The starting design is a 92-residue minibinder that rests three helices and an acidic loop against its target, an SCP2 domain-containing protein from Bacillales. All structures and binding outcomes here are computed predictions, not laboratory measurements.

Target sequence: MSQLNLMSEEWAAAFAAEANSGPDASRRQNVEENYWQWIEARKPNLNIVLGLAIKSDTDADLYSYFRIQEGVIVETWCDKGERRGEAQVVLGGTAEDWEELLRGPRNLSQNIMYRRLRLFQGNLHFFFRNIYYFAELLRQGMRVPAVVQTGAGNSAAEAAAGS

Starting binder: QTFEEILEEFLQYMPEDQREEFMEEFETFVDYYYNDDDDDDDFDNGDEEFDDEDLLNILGFVLMAFLETNPIENAPELERAAFSSMNRFFNQ

The two are predicted to dock like this:
Amino acid sequence: MSQLNLMSEEWAAAFAAEANSGPDASRRQNVEENYWQWIEARKPNLNIVLGLAIKSDTDADLYSYFRIQEGVIVETWCDKGERRGEAQVVLGGTAEDWEELLRGPRNLSQNIMYRRLRLFQGNLHFFFRNIYYFAELLRQGMRVPAVVQTGAGNSAAEAAAGS
Amino acid sequence: QTFEEILEEFLQYMPEDQREEFMEEFETFVDYYYNDDDDDDDFDNGDEEFDDEDLLNILGFVLMAFLETNPIENAPELERAAFSSMNRFFNQ
Repeated sequence: MSQLNLMSEEWAAAFAAEANSGPDASRRQNVEENYWQWIEARKPNLNIVLGLAIKSDTDADLYSYFRIQEGVIVETWCDKGERRGEAQVVLGGTAEDWEELLRGPRNLSQNIMYRRLRLFQGNLHFFFRNIYYFAELLRQGMRVPAVVQTGAGNSAAEAAAGS
Repeated sequence: QTFEEILEEFLQYMPEDQREEFMEEFETFVDYYYNDDDDDDDFDNGDEEFDDEDLLNILGFVLMAFLETNPIENAPELERAAFSSMNRFFNQ
């Protein structure tokens, strides 16, 4: 099973496909129906660009963007933050934060609650009023097998260490 | 029905020995965004303070996160009661 580099164009496309496929059948059946109804009721007004970011004090940031129309991701792209002004919401954390989200033990909700994955950009009212949508979108998209790597993978890290 | 009445309903379904920790988690999360004067972040709170709708959404989110790490025997009943109470609030 190949893993994709987090925030790569390939990862963002796979994230979108997984997020658009919806929740696992078990979760859909086991969570109270009113929860899902709340998400569905908000989707017609969810016409935004969502940014997901790896933030770094020492390296360039890495961004993936997801254009959402009526709650469905219809376009993705990636950069180093140049287009972050197009995003209504940017969520993110450090490389370590993303690695912990990918491996556990904390679930997605805990990572948001404890600001390991936190809001960097956007309106707080909009974010919290749609928090269940964002949480489910992320839970679904993070099903994509991924690794957090620097630059051109291990070669960039090895070159830096070898110099 | 007010936010405070719905919060009390959530707490009544929660085992008493879990209530203080749940409230601490909820208040910490709210305080982090609501009362924190640190403006290093790029987000804003828009043109108004958190209203009851904001607080109820945060409450439900924190409840779900809390239950995932603090197993209780009646978690499904608590979730059902919580979201039913929230649904009543938003449909009043």

The binder's second and third helices cover a hydrophobic patch around target Ile112, Met113 and Phe128, while the loop between them runs along target Leu119 to His125. The fourth helix lies against target Tyr35, Trp38 and Tyr132. This design is the first template, meaning the best design so far, from which each candidate is made.

## Candidate 1: positions 43 and 64

Changing phenylalanine 43 to threonine and methionine 64 to phenylalanine is predicted to be neutral, so the template stays. In the loop, threonine keeps target Leu119 and Leu124 and adds Phe120 and Gln121. On the third helix, the new ring retains target Tyr35 and reaches Tyr132. Touching more residues does not automatically improve a design.

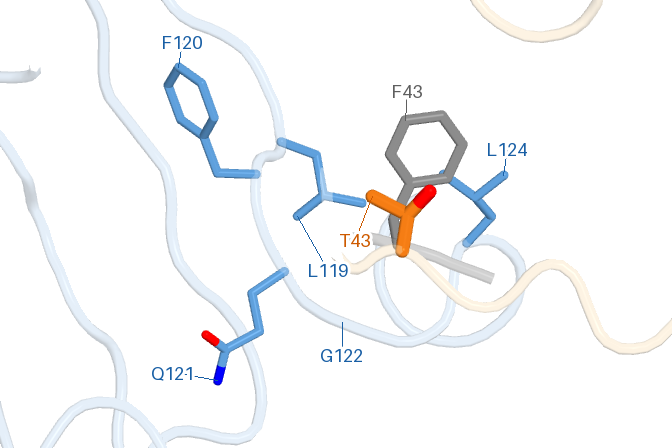
Phenylalanine 43 (gray) to threonine (orange), with target Leu119, Phe120, Gln121 and Leu124 in blue. Only one of the repeated predictions is pictured each time, with dashes for its possible hydrogen bonds; the text counts only contacts that most of the models share.

## Candidate 2: position 32

Tyrosine 32 to leucine scores level with the template and is not kept. Both side chains lean on target Arg115 from the second helix, suggesting that this contact needs neither a ring nor a hydroxyl.

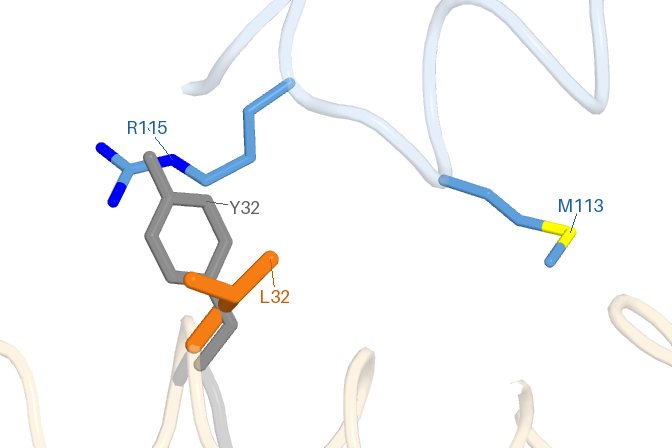
Tyrosine 32 to leucine, beside target Met113 and Arg115.

## Candidate 3: positions 54 and 56

For aspartate 54 to glutamine with leucine 56 to tyrosine, the predicted effect is strongly negative, and both third-helix changes are dropped. Glutamine still hydrogen-bonds to target His125 but, being uncharged, loses the aspartate's salt bridge to Arg129. Binder position 56 only grazes target Tyr132 either way. The lost charge pair is a plausible cause, though the bulkier tyrosine could contribute.

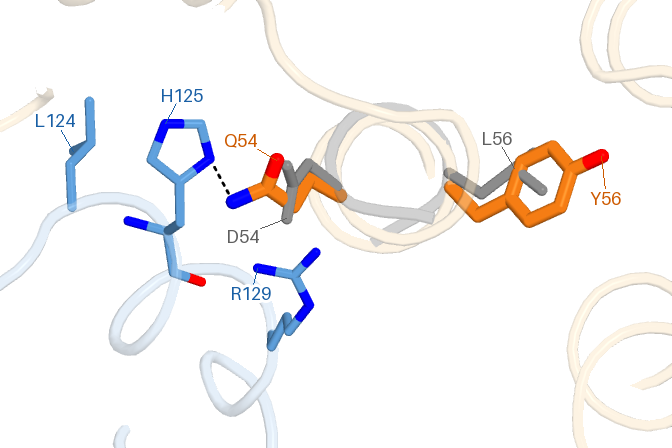
Aspartate 54 to glutamine and leucine 56 to tyrosine, with target His125 and Arg129.

## Candidate 4: positions 68 and 83

Glutamate 68 to phenylalanine plus phenylalanine 83 to methionine scores far below the template and is discarded. On the third helix, position 68 trades a hydrogen bond to target Asn107 for packing against Gln110. On the fourth, methionine holds target Tyr35 but loses Tyr132. Binder Met64 also loses target Tyr35. Either the missing polar contact or the thinner aromatic packing could be responsible.

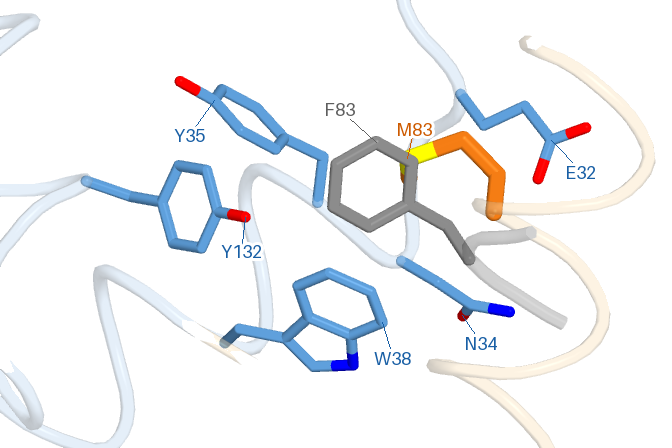
Phenylalanine 83 to methionine, among target Tyr35, Trp38 and Tyr132.

## Candidate 5: positions 60 and 64

Together, glycine 60 to threonine and methionine 64 to lysine are predicted to be neutral, and neither third-helix change is retained. Threonine hydrogen-bonds to target Tyr132, which glycine hardly reaches. Lysine lies against target Tyr35 as methionine does, presumably using its hydrocarbon stem. Elsewhere, binder Asp41 loses its salt bridge to target Arg115, so gains and losses may cancel.

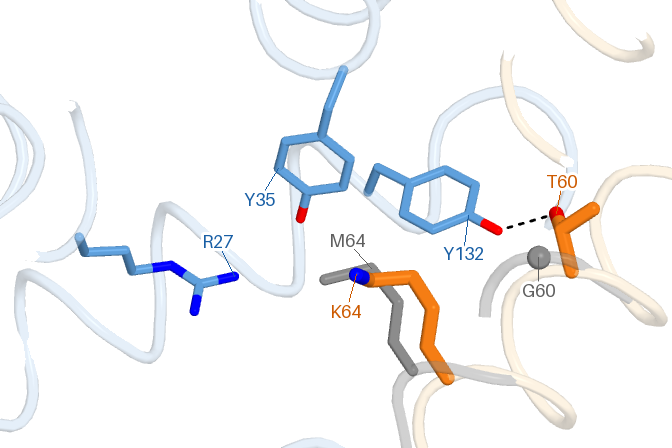
Glycine 60 to threonine and methionine 64 to lysine, near target Arg27, Tyr35 and Tyr132.

## Candidate 6: position 43

Phenylalanine 43 to histidine makes no appreciable predicted difference, leaving the template in place. Histidine preserves the packing against target Leu119 and Leu124 and adds a hydrogen bond to the Leu119 backbone. Taken with the earlier threonine, this suggests that the loop position tolerates polar side chains.

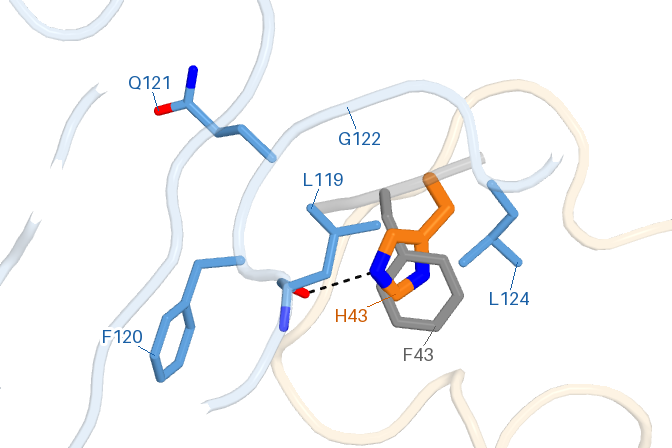
Phenylalanine 43 to histidine, alongside target Leu119, Phe120 and Leu124.

## Candidate 7: position 76

Proline 76 to arginine is predicted to be beneficial, and this candidate becomes the template. The proline, in the fourth helix, has no stable contact with the target. Arginine reaches across to form a salt bridge with target Glu32 and a hydrogen bond to the Gln29 backbone. Binder Glu68 also gains a salt bridge to target Arg27. A long, positive side chain probably suits this edge of the site, although removing proline may also help the helix.

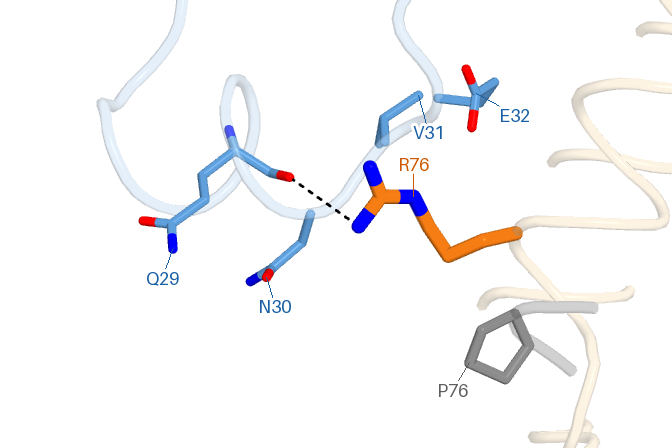
Proline 76 to arginine, with target Gln29, Asn30 and Glu32.

## Candidate 8: positions 57 and 69

With asparagine 57 to phenylalanine and threonine 69 to asparagine, the predicted effect is neutral, so neither third-helix change carries forward. The ring gains target Trp38 and Arg42 but gives up Phe128, and the new asparagine adds a hydrogen bond to target Asn107. Meanwhile, binder Arg76 loses its salt bridge to target Glu32, which may offset the additions.

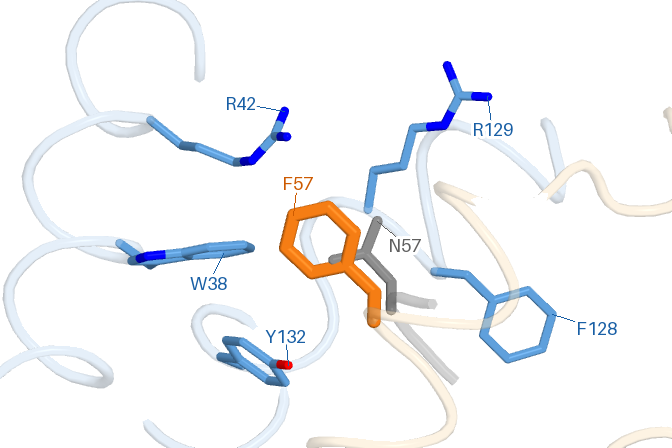
Asparagine 57 to phenylalanine, among target Trp38, Arg42, Arg129 and Tyr132.

## Candidate 9: positions 29 and 61

Phenylalanine 29 to leucine combined with phenylalanine 61 to lysine is predicted to be severely deleterious and is rejected. In the template, these rings project from the second and third helices onto target Ile112, Met113 and Ile131. The candidate cannot be placed reliably, so its contacts are unknown. Burying a lysine charge in that hydrophobic patch is probably costly, but its effect cannot be separated from that of the smaller leucine.

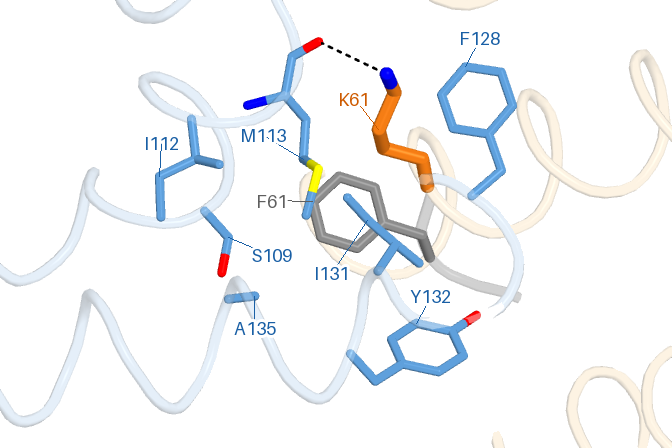
Phenylalanine 61 to lysine, with target Ile112, Met113, Ile131 and Tyr132.

## Candidate 10: position 44

Aspartate 44 to glutamate scores about the same as the template and is set aside. Both versions of this loop residue make a backbone-to-backbone hydrogen bond with target Gly122, while another backbone bond shifts from target Asn123 to Leu124. Main-chain contacts would be expected to depend little on side-chain length.

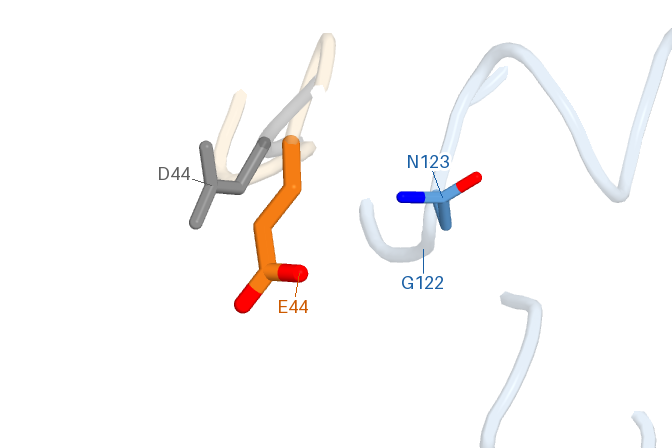
Aspartate 44 to glutamate, next to target Gly122 and Asn123.

## Candidate 11: position 32

The predicted effect of tyrosine 32 to aspartate is neutral, and the tyrosine stays. Its ring rests on target Tyr114 and Arg115, whereas the short aspartate only brushes Arg115. Neighbouring binder Tyr33 picks up contact with that arginine, perhaps compensating. As with leucine, the ring at position 32 appears dispensable.

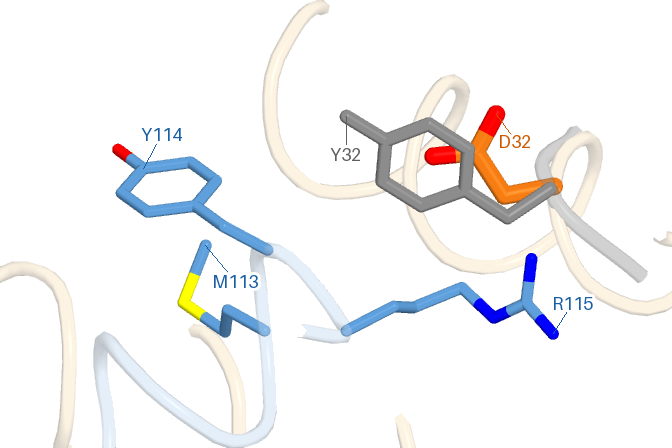
Tyrosine 32 to aspartate, near target Tyr114 and Arg115.

## Candidate 12: positions 45 and 58

Asparagine 45 to tyrosine with isoleucine 58 to methionine scores above the template, and both changes carry forward. In the loop, the asparagine's packing against target Leu124 gives way to glancing contact with Leu124 and Arg115. On the third helix, methionine meets target Phe128 just as isoleucine does.

Nearby, binder Tyr33 gains a hydrogen bond to the backbone of target Ile112, while binder Phe29 loses contact with that residue. Flexible, unbranched methionine may let the helices settle differently, but the contacts do not clearly explain the gain, and neither change can be credited alone.

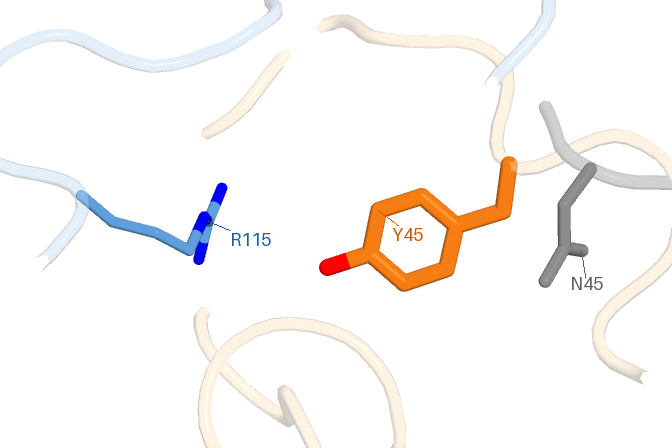
Asparagine 45 to tyrosine near target Arg115, with the old binder overlaid on the new pose.

## Candidate 13: positions 44 and 80

Pairing aspartate 44 to glutamate with arginine 80 to serine has a negative predicted effect, so the template holds. Position 44 makes only faint contact before and after. On the fourth helix, serine still touches target Glu32, but the salt bridge to it and a backbone hydrogen bond to target Asn34 disappear. Losing the arginine is the likelier cause, since the glutamate alone is neutral, albeit on an earlier template.

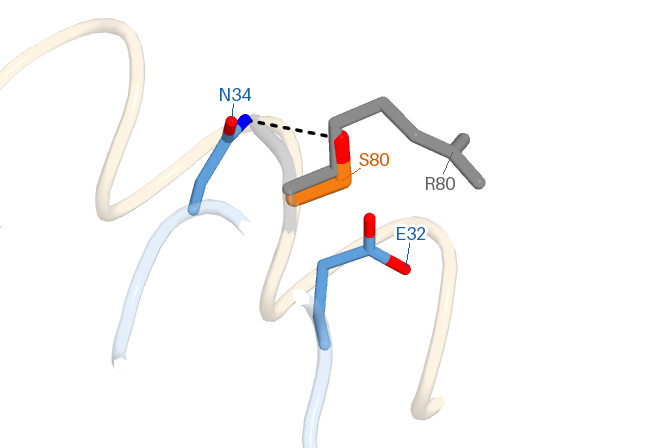
Arginine 80 to serine, beside target Glu32 and Asn34.

## Candidate 14: positions 64 and 65

Methionine 64 to leucine and alanine 65 to valine together score far below the template and are not adopted. Leucine keeps target Tyr35 and exchanges Val31 for Tyr132. Valine presses against target Ser109, Gln110 and Met113, a surface that alanine only skims. Binder Tyr33 and Phe61 both lose contacts, so the two branched side chains may wedge the third helix out of its close fit.

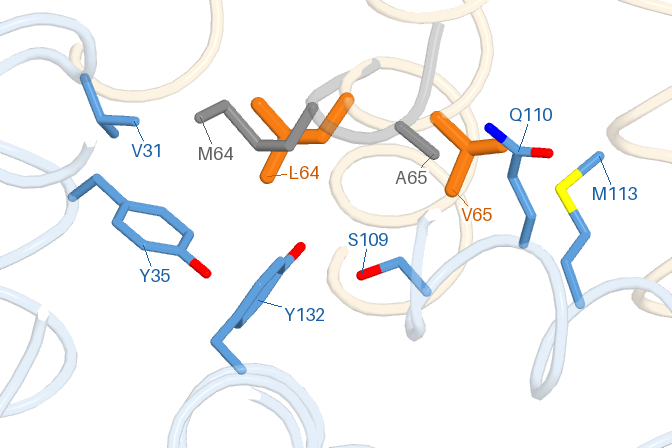
Methionine 64 to leucine and alanine 65 to valine, with target Tyr35, Ser109, Met113 and Tyr132.

## Candidate 15: position 47

Aspartate 47 to glycine is predicted to be neutral and is not taken up. The loop aspartate scarcely reaches target His125, and glycine makes no lasting contact, so there seems to be little to lose here.

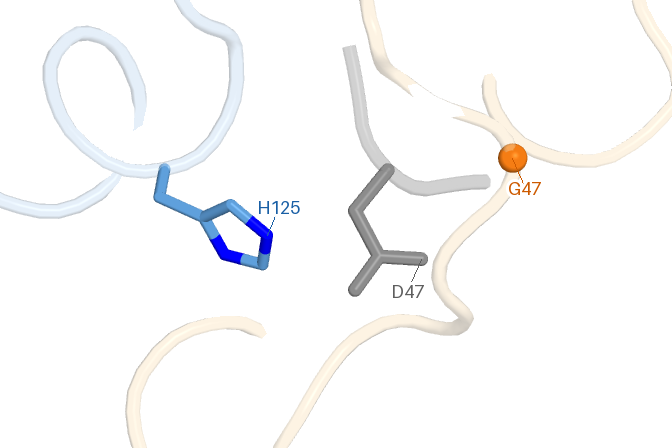
Aspartate 47 to glycine, with target His125.

## The resulting design

The best design overall is candidate 12, which carries asparagine 45 to tyrosine, isoleucine 58 to methionine and proline 76 to arginine. It scores far above the starting design, and its interface is predicted with confidence.

Final binder: QTFEEILEEFLQYMPEDQREEFMEEFETFVDYYYNDDDDDDDFDYGDEEFDDEDLLNMLGFVLMAFLETNPIENARELERAAFSSMNRFFNQ

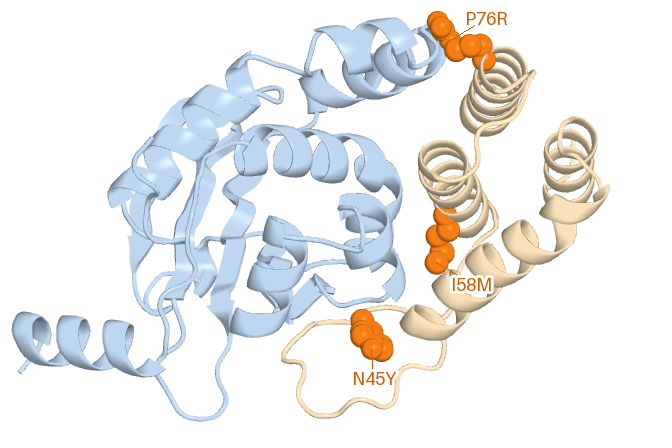
The whole complex, with the target pale blue, the binder pale orange and side chains that differ from the start as orange spheres.

## What this target wants

The predictions favor a hydrophobic centre, with binder Phe29 and Phe61 on the patch around target Met113, and binder Phe83 against target Tyr35, Trp38 and Tyr132. They also favor binder Met58, on target Phe128, together with Tyr45 in the binder's loop.

Around that centre, they favor matched charges and hydrogen bonds. Binder Arg76 and Arg80 suit the edge from target Gln29 to Asn34, binder Asp54 sits by target His125, and binder Glu68 meets target Arg27, Asn107 and Arg139. Of all these preferences, only Arg76 rests on a single change; the others are inferred from pairs.

Binder positions 32, 43, 44 and 47 appear tolerant, and position 64 accepts phenylalanine or lysine in the pairs tried. The predictions argue against putting charge into the hydrophobic centre, shrinking its aromatic rings, removing the charged residues at 54, 68 or 80, and placing branched side chains at 64 and 65 together.